Designing a minibinder against LSm6

A tryptophan, the only one in its chain, stood out on a strand of our target. That target was the eukaryotic U6 snRNA-associated Sm-like protein LSm6, a subunit of RNA-binding LSm rings.

The target's sequence was: MSTNGESPAPEGAGDSRDPSGFLSEIIGAPVTVKLNSGIVYKGDLQSVDGYMNIALERCKEVAEGRVIRNWGDAFVRGNNVTYISADNA

The starting design, a minibinder of 70 residues, was: GSSKKKFIVMPEGKAKSEEEAKRIVEEEKEEIKRRLEAMGLDYDISVLFEYEDGSRVLIAIEDDEVIVEQ

Predicted structure:
Amino acid sequence: MSTNGESPAPEGAGDSRDPSGFLSEIIGAPVTVKLNSGIVYKGDLQSVDGYMNIALERCKEVAEGRVIRNWGDAFVRGNNVTYISADNA
Amino acid sequence: GSSKKKFIVMPEGKAKSEEEAKRIVEEEKEEIKRRLEAMGLDYDISVLFEYEDGSRVLIAIEDDEVIVEQ
Repeated sequence: MSTNGESPAPEGAGDSRDPSGFLSEIIGAPVTVKLNSGIVYKGDLQSVDGYMNIALERCKEVAEGRVIRNWGDAFVRGNNVTYISADNA
Repeated sequence: GSSKKKFIVMPEGKAKSEEEAKRIVEEEKEEIKRRLEAMGLDYDISVLFEYEDGSRVLIAIEDDEVIVEQ
């Protein structure tokens, strides 16, 4: 066994261990945010921190495949987030 | 001017009444403000609540006052 057994593959892209690094690269881009409650928001990523606190612009709430509310500027606390993904915009 | 953006803090759970929603906002407003300030954001806050019947309310924090929005 190698003496550098603590050399895990450093995979930044797609790695949830450093989400703020990935999300910082897509600031200004459209994203989808799913909450632990199951609610889905879509919006333009304005800001994100290392705790996955997220500020969105033009935030829309989506339920059952349709927009049910436009929220505008929205803040999502990181402890409520299941995932964030960039849209294919 | 010094116009601020207004952000809506997305729901963490359901409130049983408007009175409970206001109470929660009063208890959490300082921590929410601290988190936002740490992110370098300067804005007013509304917290979204959903009642058990599915209706929703926004509770604003403006000038350190908690007020109900529709």

All structures and outcomes here came from a structural model, so they were plausible predictions that no measurement had verified. At each step, a script mutated the best design so far, which we will call the working design.

1. The binder first received p.Lys5Asp in a loop and p.Val9Phe in its first strand, and was predicted to bind worse. One mutation reversed a charge and the other added an aromatic ring. Neither the start nor the variant could be placed reliably on the target, so contacts offered no explanation, and the start remained the working design.

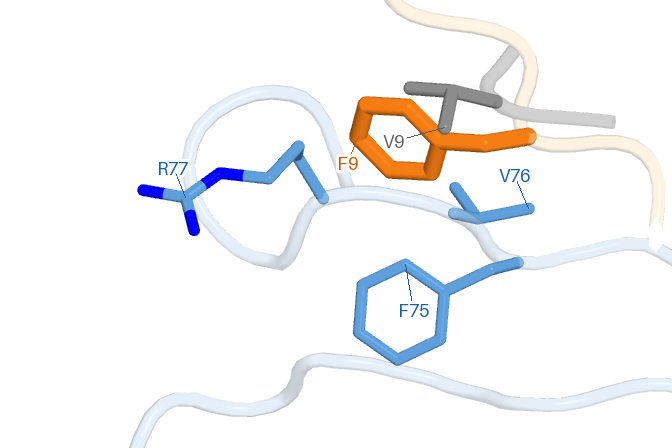
Binder mutation p.Val9Phe is shown with target Phe75, Val76 and Arg77, with the old side chain gray, the new one orange and the target's residues blue. Throughout, dashed lines are the polar contacts of just the one model drawn; the text counts only contacts that most of the models share.

2. With p.Leu48Phe, in the binder's second strand, the prediction came out about level. Trading a branched hydrophobic side chain for an aromatic one still gave no settled binding mode, and the leucine stayed.

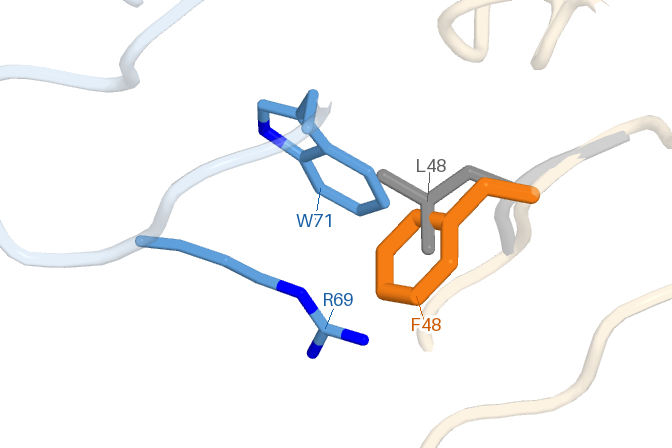
Binder mutation p.Leu48Phe is shown with target Arg69 and Trp71.

3. Next came p.Ile8Asn in the first strand and p.Tyr43Gln in a loop, and this variant was expected to be a stronger binder. A defined interface appeared. The backbone of binder Asn8 paired with those of target Asp73 and Phe75, as neighboring strands do in a sheet. Its side chain lay against target Trp71 and hydrogen-bonded to the backbone of Trp71 and Asp73, which isoleucine's cannot do. Binder Gln43 made no lasting contact, though its contribution could not be separated. Both mutations entered the working design.

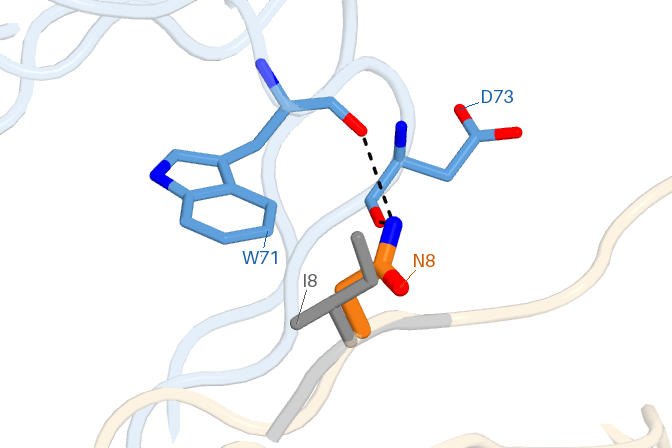
Binder mutation p.Ile8Asn is shown with target Trp71 and Asp73.

4. The pair p.Val9Leu, in the first strand, and p.Met39Asn, in the helix, came out far behind in the prediction. Binder Val9 had rested on target Phe75 and Arg77, while binder Met39 had stretched across target Ser47, Val48, Asp49, Asn53 and Phe75. The variant had no reliable placement and was dropped. A short polar amide may have been a poor substitute for methionine, or the larger leucine may have crowded the strand.

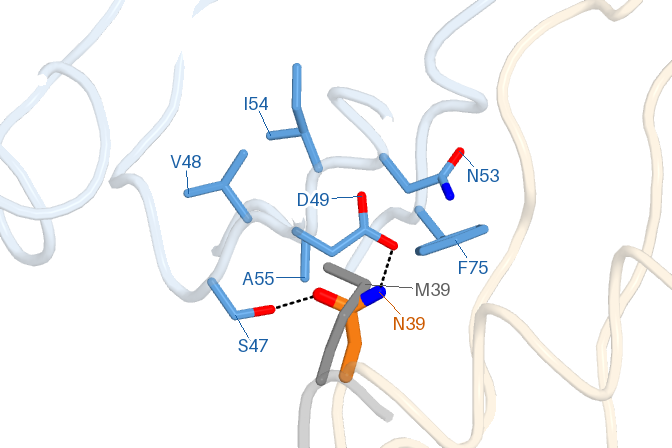
Binder mutation p.Met39Asn is shown with target residues including Ser47, Val48, Asp49, Asn53 and Phe75.

5. Combining p.Phe7Lys in the first strand with p.Met39Glu gave a design predicted to bind far worse. Binder Phe7 had covered target Ala55, Asp73, Ala74 and Phe75, next to the patch under binder Met39. With both replaced, the defined interface vanished, plausibly because burying charges where hydrophobic groups had sat was costly. Neither mutation was kept.

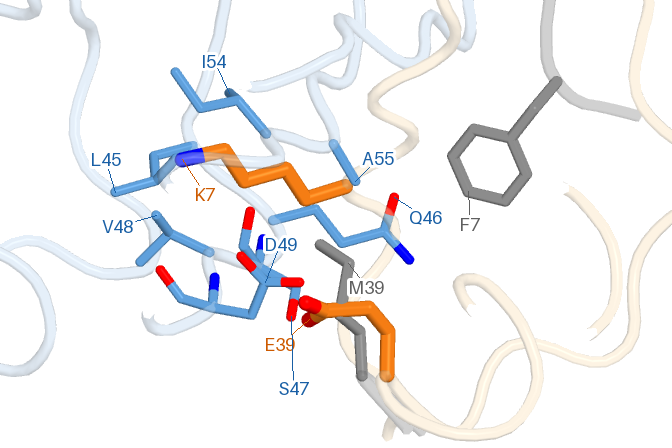
The variant with p.Met39Glu and p.Phe7Lys is laid onto the earlier design's pose, with target residues including Gln46, Ser47, Val48, Asp49 and Ala55.

6. Introducing p.Leu41His in a loop and p.Arg56His in the third strand left predicted binding about the same. Binder Leu41 had only grazed the target, whereas His41 settled against target Gln46 and Ser47 and hydrogen-bonded to the serine. Binder His56 gave up the arginine's salt bridge to target Glu61, but also removed a positive charge near target Arg69. Binder Asn8 lost its packing against target Trp71. Gains and losses may have canceled, and the working design stood.

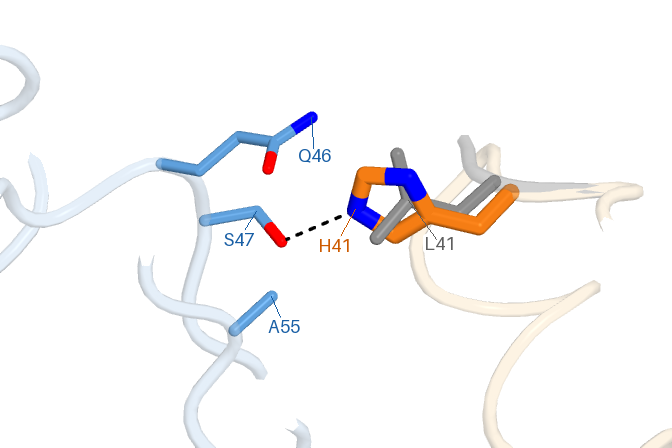
Binder mutation p.Leu41His is shown with target Gln46, Ser47 and Ala55.

7. On its own, p.Val9Glu was expected to make a weaker binder. A glutamate might have paired with nearby target Arg77, yet the variant could no longer be docked with confidence. The valine's hydrophobic contact with target Phe75, or its preference for strands, probably mattered more, and it was retained.

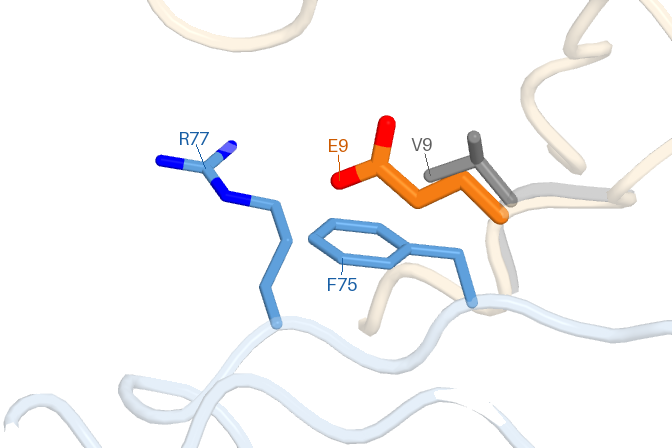
Binder mutation p.Val9Glu is shown with target Phe75 and Arg77.

8. The neighboring mutations p.Lys6Arg and p.Phe7His made little difference to the prediction. At binder loop position 6, either side chain merely brushed target Asp73. Binder His7 lost the contact with target Ala55, but stayed against Asp73, Ala74 and Phe75 and added a hydrogen bond to Gln46. This looked like an even trade, and the pair was set aside.

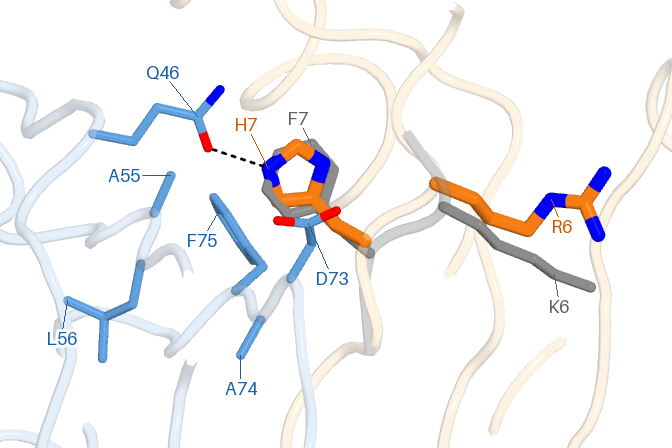
Binder mutations p.Phe7His and p.Lys6Arg are shown with target residues including Gln46, Asp73, Ala74 and Phe75.

9. A design carrying p.Lys5Arg was predicted to bind about as well as the working design. Binder Lys5 already formed salt bridges with target Glu57 and Asp73. Arginine preserved them and added a hydrogen bond to target Gln46, perhaps worth little where water could compete. The lysine stayed.

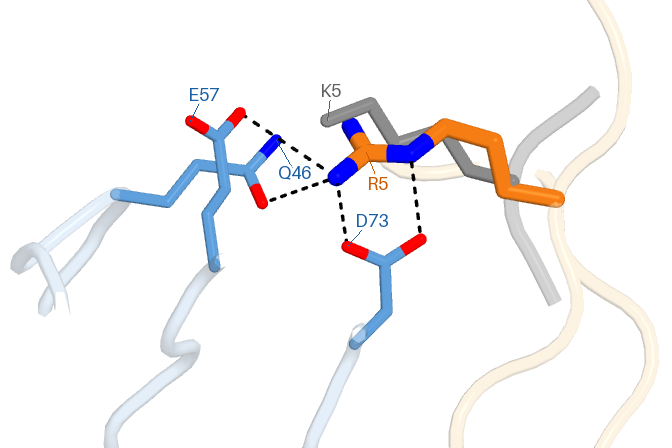
Binder mutation p.Lys5Arg is shown with target Gln46, Glu57 and Asp73.

10. Together, p.Phe7Thr and p.Asn8Lys came out roughly even in the prediction. The smaller binder Thr7 reached only target Ala74 and Phe75. Binder Lys8 kept the strand pairing and a hydrogen bond to the backbone of target Trp71, although neither it nor binder Leu58 now lay against that tryptophan. The preserved backbone pairing may have explained this tolerance. Neither mutation was carried forward.

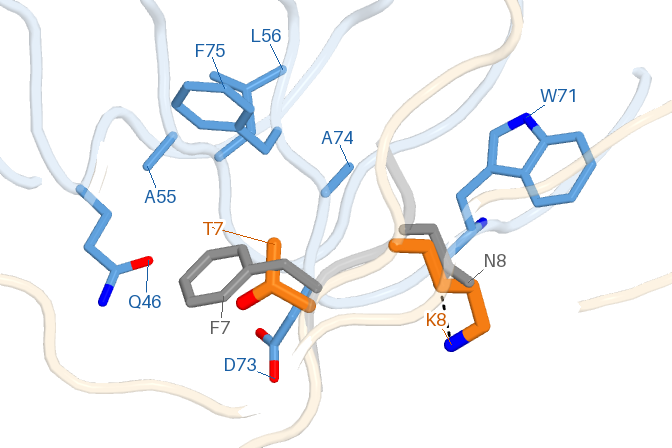
Binder mutations p.Asn8Lys and p.Phe7Thr are shown with target residues including Trp71, Asp73, Ala74 and Phe75.

11. When p.Lys5Arg returned alongside the helix mutation p.Leu36Phe, the design was predicted to bind worse. Binder Leu36 had leaned on target Phe75, and the variant lacked any dependable binding mode. Since the arginine alone had been neutral in step 9, the phenylalanine was the likelier cause, perhaps too bulky for that space. The pair was discarded.

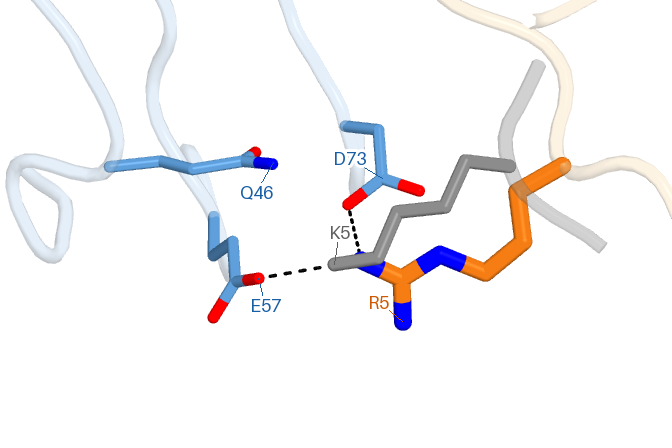
Binder mutation p.Lys5Arg is shown with target Gln46, Glu57 and Asp73.

12. With p.Phe7Asn and p.Asn8Trp, predicted binding hardly changed. The strand, however, appeared to slip by one residue. Binder Trp8 took over the surface that Phe7 had covered and also reached target Gln46, leaving binder Asn7 just skimming target Asp73. Binder Val9 inherited the backbone pairing and moved its side chain from target Phe75 to Trp71. Binder Lys5 and Met10 lost target Glu57 and Tyr41, respectively. One aromatic had seemingly stood in for another, and the working design was unchanged.

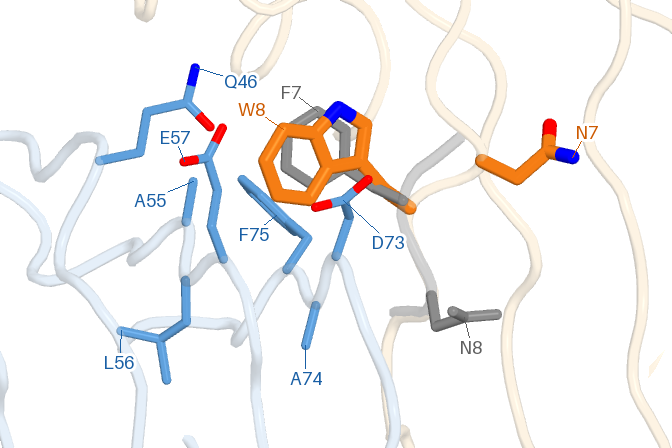
Binder mutations p.Asn8Trp and p.Phe7Asn are shown with target residues including Gln46, Ala55, Asp73, Ala74 and Phe75.

13. The next step joined p.Ser2Pro, near the amino terminus, to p.Arg35Glu in the helix, and came out far ahead in the prediction. Binder Arg35 had lain against target Tyr51. Glu35 instead met target Phe75 and formed a salt bridge with Arg77, while binder Glu12 gained contact with target Asn80. Binder position 2 had no persistent contact before or after. Complementing the target's arginine was thus the more natural explanation, though it was never tested alone. Both mutations were kept.

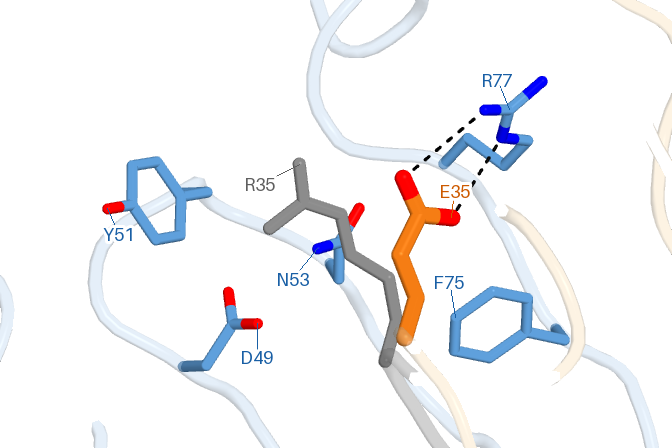
Binder mutation p.Arg35Glu is shown with target residues including Tyr51, Phe75 and Arg77.

14. The variant with p.Phe7Lys and p.Asn8Lys was expected to be a weaker binder. Binder Lys8 preserved the asparagine's contacts, while Lys7 exchanged packing against target Ala55 for a hydrogen bond to Gln46. Binder Leu58 also came away from target Trp71. Both that loss and Lys8 had been tolerated in step 10, so suspicion fell on the charge at position 7, although the working design had since changed. Neither lysine was adopted.

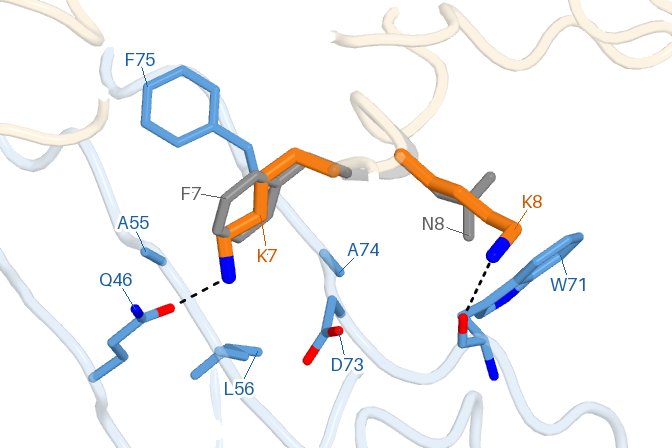
Binder mutations p.Phe7Lys and p.Asn8Lys are shown with target residues including Gln46, Ala55, Trp71, Asp73 and Phe75.

15. Pairing p.Phe7Met with the loop mutation p.Pro11Gly gave a design predicted to bind better. Binder Met7 still covered target Asp73, Ala74 and Phe75. Binder Pro11 had made only glancing contacts, whereas the backbone of Gly11 hydrogen-bonded to target Asn80, possibly helped by glycine's flexibility. Binder Gln43 gained a hydrogen bond to target Asp73, while binder Lys5 and Glu12 lost their respective contacts with target Glu57 and Asn80. Both mutations joined the working design, their separate shares unknown.

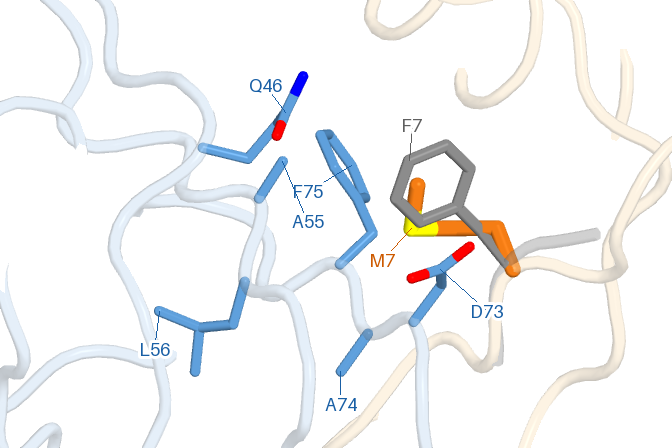
Binder mutation p.Phe7Met is shown with target residues including Ala55, Asp73, Ala74 and Phe75.

16. The single mutation p.Met10Leu, just past the first strand, came out ahead in the prediction. Binder Leu10 kept the backbone bond to target Phe75 and nestled against Tyr41, Trp71 and Ala74, though it no longer reached Val76. Binder Glu12 gained a hydrogen bond to target Asn80. The more compact, less flexible leucine may have fitted this hydrophobic patch while letting the loop settle, and it was carried forward.

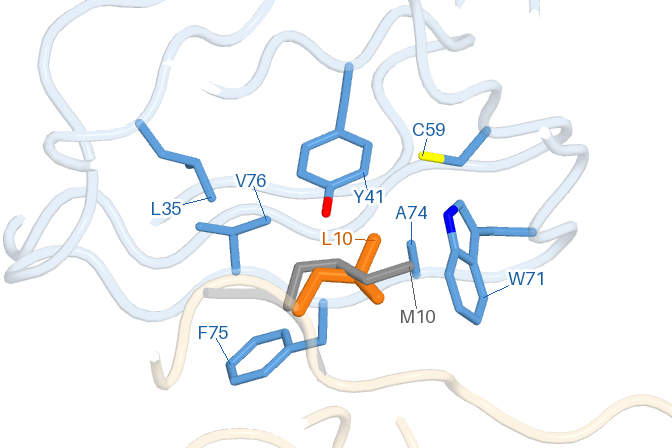
Binder mutation p.Met10Leu is shown with target residues including Tyr41, Trp71, Ala74 and Val76.

17. With p.Met39Tyr in the helix, the design was expected to be a far weaker binder. Binder Tyr39 made new hydrogen bonds to target Asp49 and Asn53, but lost the methionine's contact with Val48. Binder Val9 gained contact with target Arg77, while binder Glu12 and Gln43 lost their hydrogen bonds to target Asn80 and Asp73. The rigid ring may have sat less deeply and shifted the interface. The methionine stayed.

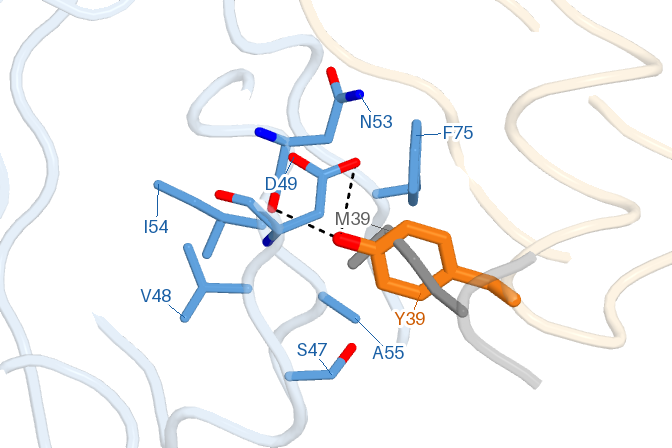
Binder mutation p.Met39Tyr is shown with target residues including Val48, Asp49, Asn53 and Phe75.

18. The combination of p.Leu10Phe and the third-strand mutation p.Leu58Phe was predicted to bind far worse. Binder Phe10 kept the leucine's contacts, reached target Val76 and added backbone pairing with Arg77, while binder Phe58 remained against target Trp71. Binder Val9 gained contact with target Arg77, and binder Glu12 lost its hydrogen bond to target Asn80. These contacts did not explain so large a drop, though crowding by the rings was possible. Both leucines were retained.

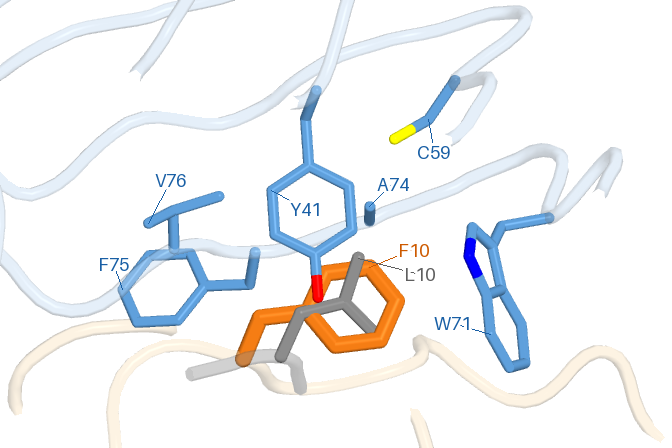
Binder mutation p.Leu10Phe is shown with target residues including Tyr41, Trp71, Ala74 and Val76.

The best design overall was the one from step 16, carrying p.Ser2Pro, p.Phe7Met, p.Ile8Asn, p.Met10Leu, p.Pro11Gly, p.Arg35Glu and p.Tyr43Gln. It had a confidently modelled interface and was predicted to bind far better than the start.

Its sequence was: GPSKKKMNVLGEGKAKSEEEAKRIVEEEKEEIKRELEAMGLDQDISVLFEYEDGSRVLIAIEDDEVIVEQ

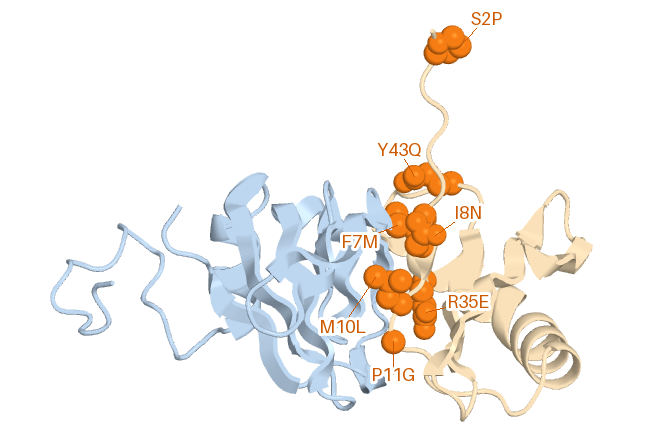
The whole final complex is shown with the target pale blue, the binder pale orange and the side chains that differ from the start as orange spheres.

What, then, did this target want? The predictions favored a binder strand paired with the backbone of target Asp73 and Phe75, through binder positions 8 and 10. Asparagine served at 8, though lysine could keep the pairing, and leucine was preferred to methionine at 10. Binder Leu10, Leu48 and Leu58 gathered around target Trp71, while binder Met7, Val9, Leu36 and Met39 surrounded target Phe75. Beside this hydrophobic center, the favored design met target Arg77 with glutamates at binder positions 12, 28 and 35, and hydrogen-bonded to target Asn80 through binder Gly11 and Glu12.

The predictions also favored leaving binder Val9 and Met39 alone, since every variant that replaced either fell behind. Binder position 7 was more forgiving, although both variants with lysine there lost ground. The changes to avoid appeared to be charges in the hydrophobic contacts around target Phe75, a tyrosine at binder position 39 and, on the evidence of paired mutations, phenylalanines at 36 or at 10 and 58 together.